Client: The target is Mediator of RNA polymerase II transcription subunit 18, from the Fusarium solani species complex.

Target sequence: MYEVFLTAIVDDSSFSAACAVLSGLCGMRPWQNFQRVLYFHGPPRAGGMTNQANMDKPMRKDLVYLWKEISQNLLRQSYVIQARYDVPKDPQAAPMDLLATPGMLRWTDFPEPPHGRPMLTQRKKIEIWEQRNLPLVLRDNNYQFKTEIMEEVHRFYRDDVEFCLFRSYFLHPQHRYVSAESKTEQFLPLDSLPPLDSLVPIDMEKRWFLHVKTHVMSDNKPDDLRKAQDQLLAIRAELEGVFDFRSIDRKVYDTRIAQQAQGIQALPQKVVIGKN

Starting minibinder: DDDDDLEDELNLVTYTIKKMLKYAKQNGDDPDEVLESMAKRSKSSKSKYRKELFKYFKKNGITAKSLIQYLTPEEFKEFLRNNLKVFKKIKKK

Backbone model:
């Protein structure tokens, strides 16, 4: 499945107005949630991924195909992988057990070149929902936990178009105060989450991102892709002067990890965190 | 080929519906009421497949809860394959 999306930047002072516009456009109230996002870095030598931690039960056929598809991409190249968890309204009342709590595994590829439509980001995405033991599955495949964030998302829908108004927050205080030079340190996921109202935005200006997103099943059906692109550009035109839609350099979304197959050192990972 | 195009369109629509129902439920909205509202809106949709998909859900007793809990895109493709005769009629319209 491929996602295609526009990106806009929204000042925190404009957040309530942005929600009002999107509510009017979509004919619905926002659906708010918080997601705990764990970032795992793949090994320097690509090795695929198998769900060994859950092999005590027969896997449904549909999950076998999803795990096969993601593994094929991870055999060619090593990536940053996300494990995503929905956070209850009071996370301190019921501490999250990451081994017992079902999560969503998300892989995203490096985006396609813009090909004359620089306002659009297009990338392959594989999501495997409702998976148990994700931290163990990832460690069993030599994925290393690097960090975790909290993501606040306000969702609006108009037909098949998703409007995500979101902001990311620090979960590890050391990432607020210490330079990026400490990236080689290994961290563990938190045992308990802080109160949601104590969270500090990662962006110093407390800005929000807006993704206006639709999907296509394949990149080899140019009519379907063009239709999705035209739909999004029509929405951009409809919202001209309301949102600051921007051309985003696809390198901002580069999830690839340098391979070490020839003794080449892994490249520093400076992007992806908090960019969704 | 034509069956693949229909299956792909239905998978995309179902993917969005499943996300909406999940997040509606998390926000205290009744996902069955949300699904019914989507079904009503689909009557004015320009998408021929969207109307037929909601008719199919109603005819076969597919609830919002079943859509939230278990349906990946691949689960839904397998479900469509088991009911291919029904979706052949949608394609010819």

Consultant: All structures and outcomes here are model predictions, not experimental measurements.

Client: The first step is K18Y in the binder. What happens?

Consultant: Predicted affinity rises, making this the current lead. Lys18, in helix 1, has no stable partner, whereas tyrosine rests against the target's Trp129, plausibly adding useful aromatic contact. The binder's Lys22 also gains a salt bridge to target Glu130.

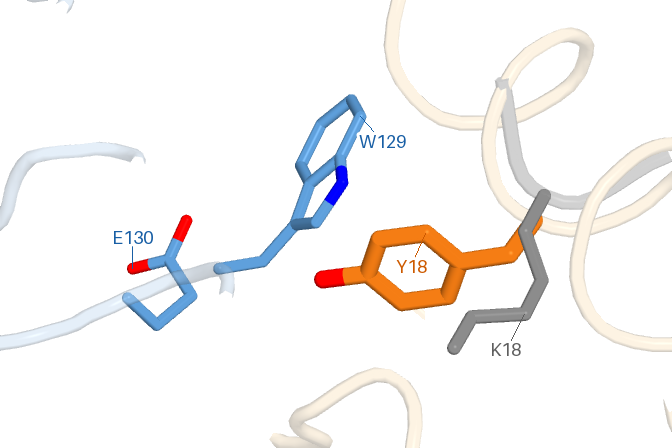
K18Y beside target Trp129 and Glu130, with the old side chain gray, the new one orange and target residues blue. Each close-up shows one of several predicted models, with close polar atoms joined by dashes; some don't hold up in repeat predictions, and the text doesn't count them.

Client: What about D4E?

Consultant: The prediction is essentially unchanged, so the current lead stays. Asp4, early in helix 1, only grazes the target's Lys221, and the longer glutamate finds no lasting contact.

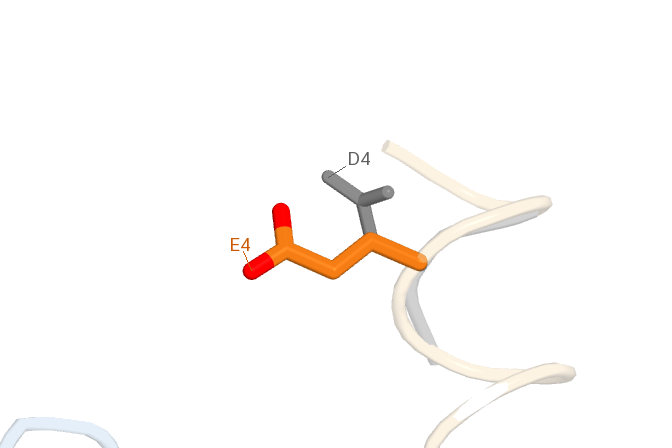
D4E, with no target residue near enough to draw.

Client: And D4E/M20Q/P73L?

Consultant: This outperforms in silico, and all three mutations enter the current lead. Gln20 keeps methionine's contacts with target Trp31 and Tyr157, while its amide adds a hydrogen bond to the target's Asp159 backbone. In helix 5, Leu73 touches target Trp129 as proline did, and gains a backbone hydrogen bond to Glu130, which Tyr18 now engages too. D4E alone is neutral, so the other two are likelier contributors, though neither is isolated.

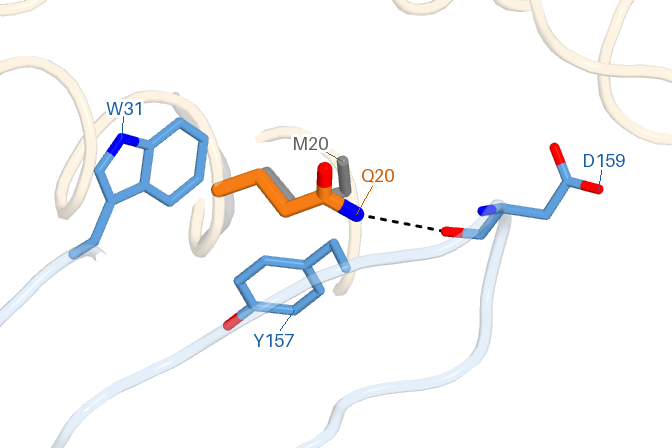
M20Q with target Trp31, Tyr157 and Asp159.

Client: How does Y18K/V34S/E75Y fare?

Consultant: It is predicted to bind far worse and is dropped. Lys18 gives up tyrosine's contacts with target Trp129 and Glu130. The small, polar Ser34 in helix 2 hardly reaches target Trp31, which valine rests against, and Tyr75 loses glutamate's contact with target Arg60. The reversal at 18 fits the first step, but all three may matter.

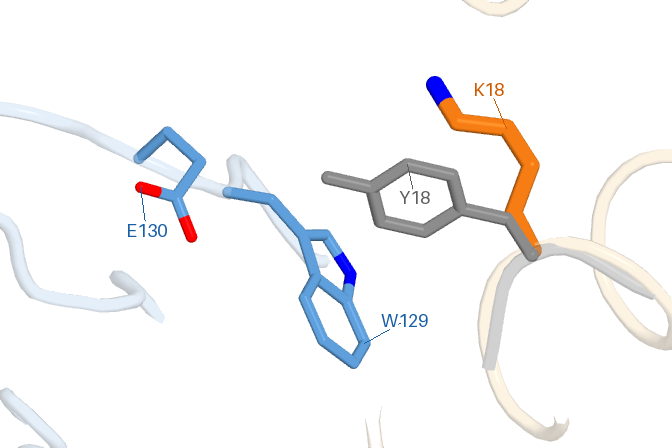
Y18K with target Trp129 and Glu130.

Client: Next is N11D/E74Y/R81L.

Consultant: It comes out about level, and the current lead stands. Asp11 touches target Met217 just as asparagine does. Tyr74 removes a negative charge near target Asp62 and spreads across Arg60, Leu63, Leu66 and Trp129, but Leu81 forfeits arginine's salt bridge to Asp62. Gains and losses may cancel.

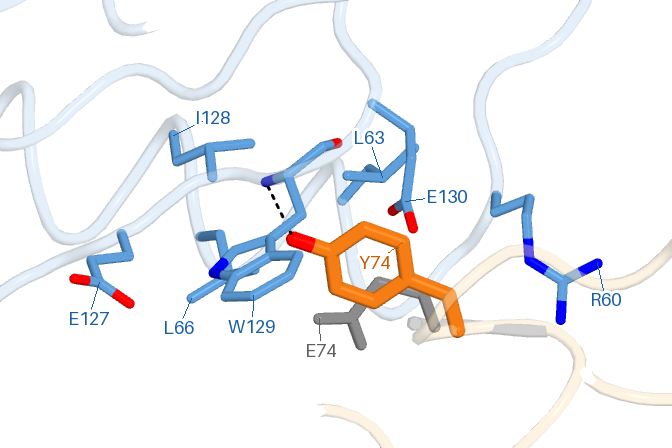
E74Y among target Arg60, Leu63, Leu66, Glu127, Ile128, Trp129 and Glu130.

Client: What does K77L do?

Consultant: Predicted affinity falls sharply, so Lys77 stays. This helix 5 lysine lies against the target's Asp62 and forms a salt bridge with it, while uncharged leucine holds no contact. Binder Leu73 also loses its hydrogen bond to target Glu130, suggesting that the charge pair helps position the helix.

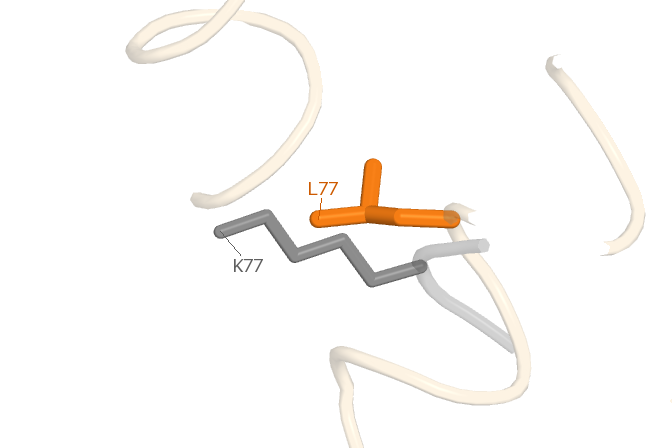
K77L, with the old binder laid onto the new pose and no target residue near enough to draw.

Client: And Y18K/Q20K/A24I?

Consultant: That is computed to be strongly unfavorable and is set aside. Lys18 still reaches target Trp129 but loses Glu130. Lys20 keeps glutamine's contacts, and Ile24 meets target Trp31 as alanine does. Losing tyrosine is a plausible cause, though added bulk at 24 or charge at 20 could contribute.

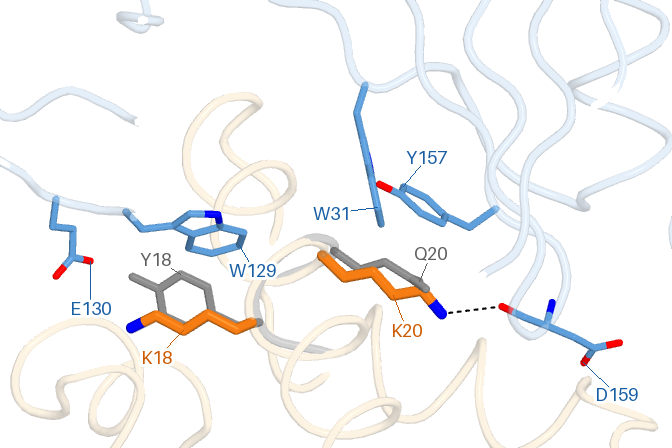
Q20K and Y18K with target Trp31, Trp129, Glu130, Tyr157 and Asp159.

Client: What comes of Y15K/K43E/R81F?

Consultant: It underperforms badly in silico and is not kept. Tyr15, in helix 1, nestles among the target's Met1, Glu127, Trp129 and His215, hydrogen bonding to Lys125 and Glu127. Lysine manages only a bond to the Glu127 backbone. Glu43 loses a marginal loop contact with target Asp159, and Phe81 loses the Asp62 salt bridge. Since an earlier step loses that bridge without net harm, Tyr15 is the main suspect.

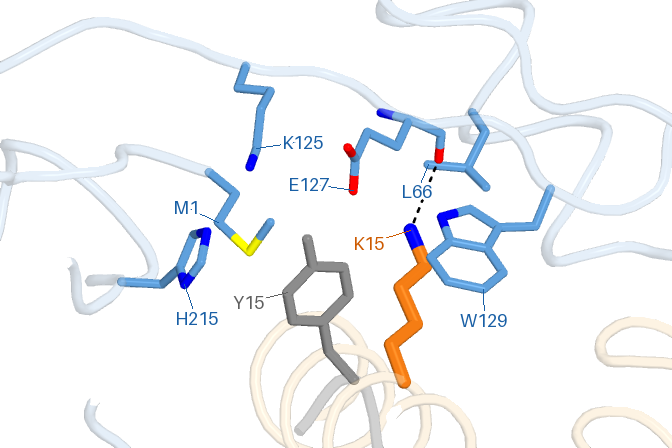
Y15K amid target Met1, Leu66, Lys125, Glu127, Trp129 and His215.

Client: How about Q26M/D29E/R50Y?

Consultant: The design is predicted to bind better and becomes the current lead. Met26 trades a hydrogen bond to target Asp86 for close contact with Asn33 and Asp86. In the following loop, Glu29 keeps the salt bridge to target Arg29 and lies along Arg29 and Trp31, perhaps thanks to its extra length. Tyr50, in helix 3, gives up arginine's salt bridge to target Asp159 and only brushes that loop, so it may simply be carried along.

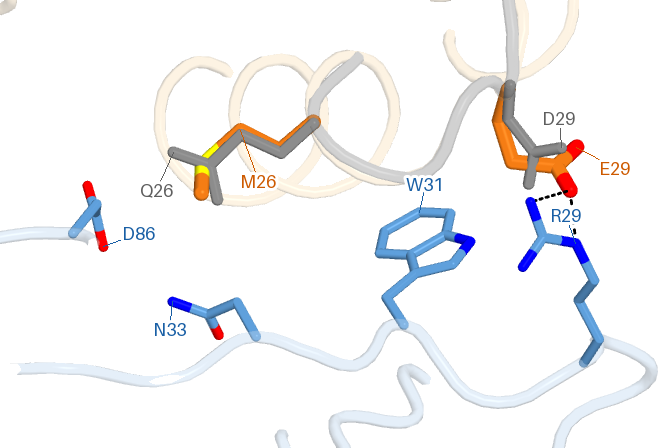
D29E and Q26M with target Arg29, Trp31, Asn33 and Asp86.

Client: Then P31L/S42N/L53V?

Consultant: Predicted affinity holds steady, and none is adopted. Binder positions 31 and 53 have no stable target contact before or after. Asn42 shifts serine's hydrogen bond from target Asp159 to Asp160, apparently an even exchange along this acidic loop.

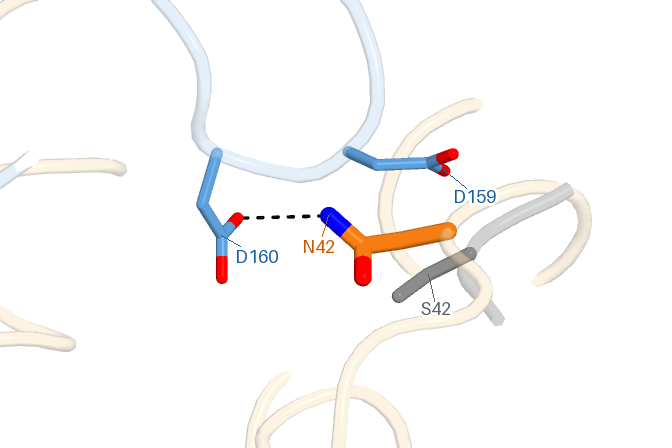
S42N beside target Asp159 and Asp160.

Client: And L6V/S42N/E74S?

Consultant: There is no appreciable computed change, so the current lead remains. Position 6 makes no lasting contact either way, and Asn42 again bonds to target Asp160. Ser74 replaces glutamate's likely repulsion from target Asp62 with hydrogen bonds to Arg60 and Asp62. The contacts don't explain why that brings no net gain.

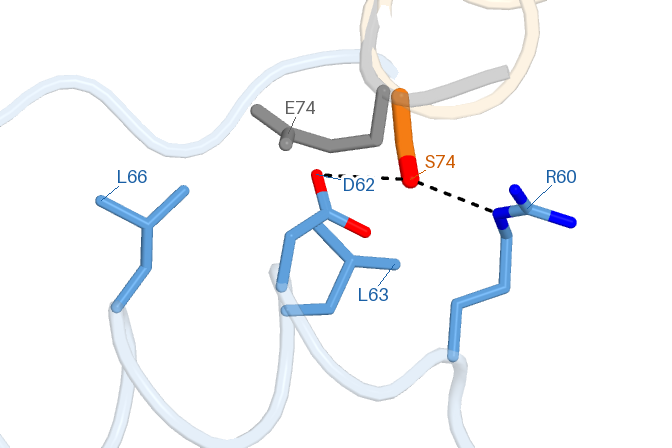
E74S with target Arg60, Asp62, Leu63 and Leu66.

Client: What about Q20R/S37D/K77Q?

Consultant: This is computed to be unfavorable and is discarded. Arg20 retains glutamine's contacts and also reaches target Trp31, while position 37 stays clear of the target. Neutral Gln77 loses the salt bridge and scarcely meets target Asp62. Together with K77L, that suggests the positive charge matters, since polarity alone does not preserve the contact.

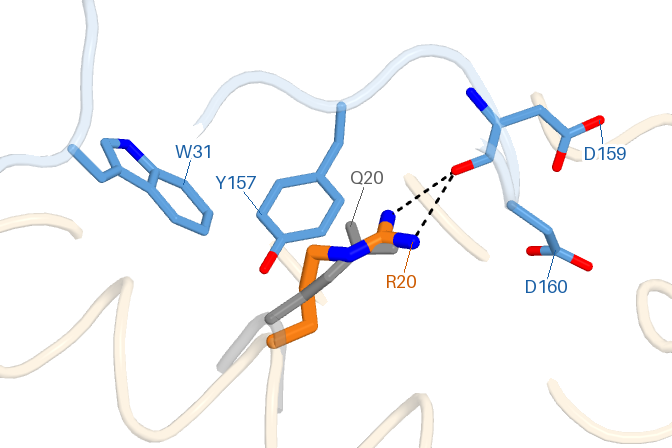
Q20R with target Trp31, Tyr157, Asp159 and Asp160.

Client: How does A24W/N27W/R81W do?

Consultant: Predicted affinity falls steeply, and the mutations are rejected. Trp24 still meets target Trp31. Trp27 retains Gln32 but loses asparagine's contact with Trp31 and its backbone hydrogen bond to target Arg29. Trp81 loses the bridge to target Asp62. Large rings may crowd the end of helix 1, where binder Ala24 and Asn27 fit closely.

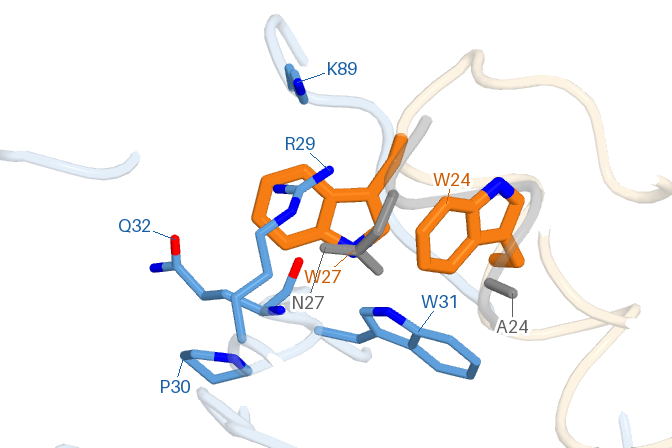
N27W and A24W with target Arg29, Pro30, Trp31, Gln32 and Lys89.

Client: And K19Y?

Consultant: It is predicted to bind much worse, so Lys19 stays. Both side chains touch target Trp129, but only lysine forms a salt bridge with Glu162, which seems to outweigh sitting near the positive Lys125 and Arg155. Earlier in helix 1, contacts with target Val216, Met217 and Lys221 are lost too.

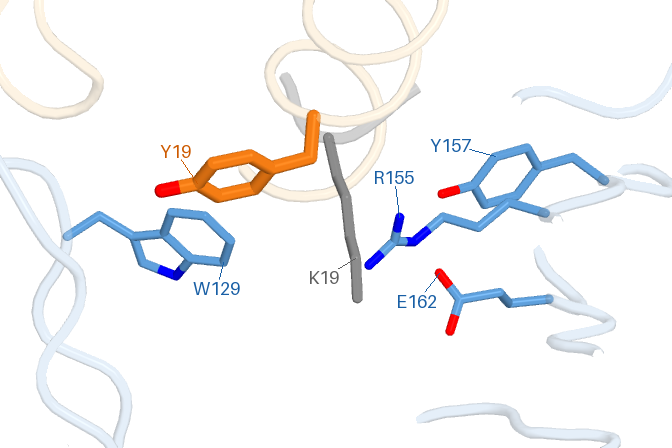
K19Y with target Trp129, Arg155, Tyr157 and Glu162.

Client: Which design is best overall?

Consultant: The current lead, carrying D4E/K18Y/M20Q/Q26M/D29E/R50Y/P73L. It is predicted to bind far better than the start, with a confidently modelled interface.

Final sequence: DDDEDLEDELNLVTYTIYKQLKYAKMNGEDPDEVLESMAKRSKSSKSKYYKELFKYFKKNGITAKSLIQYLTLEEFKEFLRNNLKVFKKIKKK

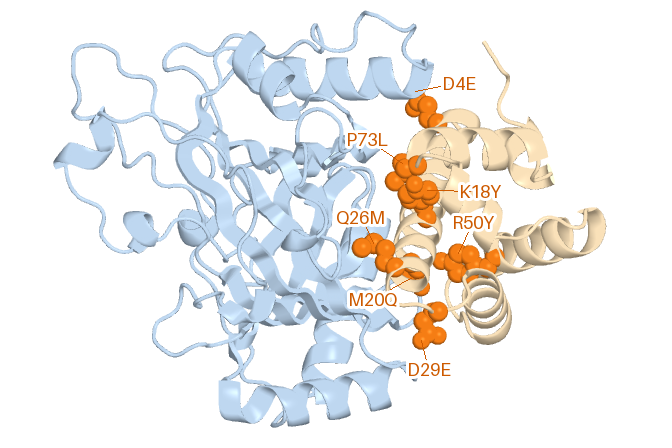
The final complex, target pale blue and binder pale orange, with side chains that differ from the start as orange spheres.

Client: So what does this target want from a binder?

Consultant: The predictions favor an interface carried by helix 1 and supported by helix 5. Single mutations give the clearest evidence: tyrosine at 18 against target Trp129, lysine at 19 for target Glu162, and lysine at 77 for target Asp62.

Combined steps more tentatively favor Tyr15 for both its ring and hydroxyl, compact Ala24 and Asn27 with nonpolar Val34 around target Trp31, and the pairs Gln20 with Leu73 and Met26 with Glu29. Binder positions 4, 42 and 74 appear tolerant. The predictions argue against removing either lysine's salt bridge, replacing Tyr15 or Tyr18 with lysine, or putting bulky side chains at 24 and 27.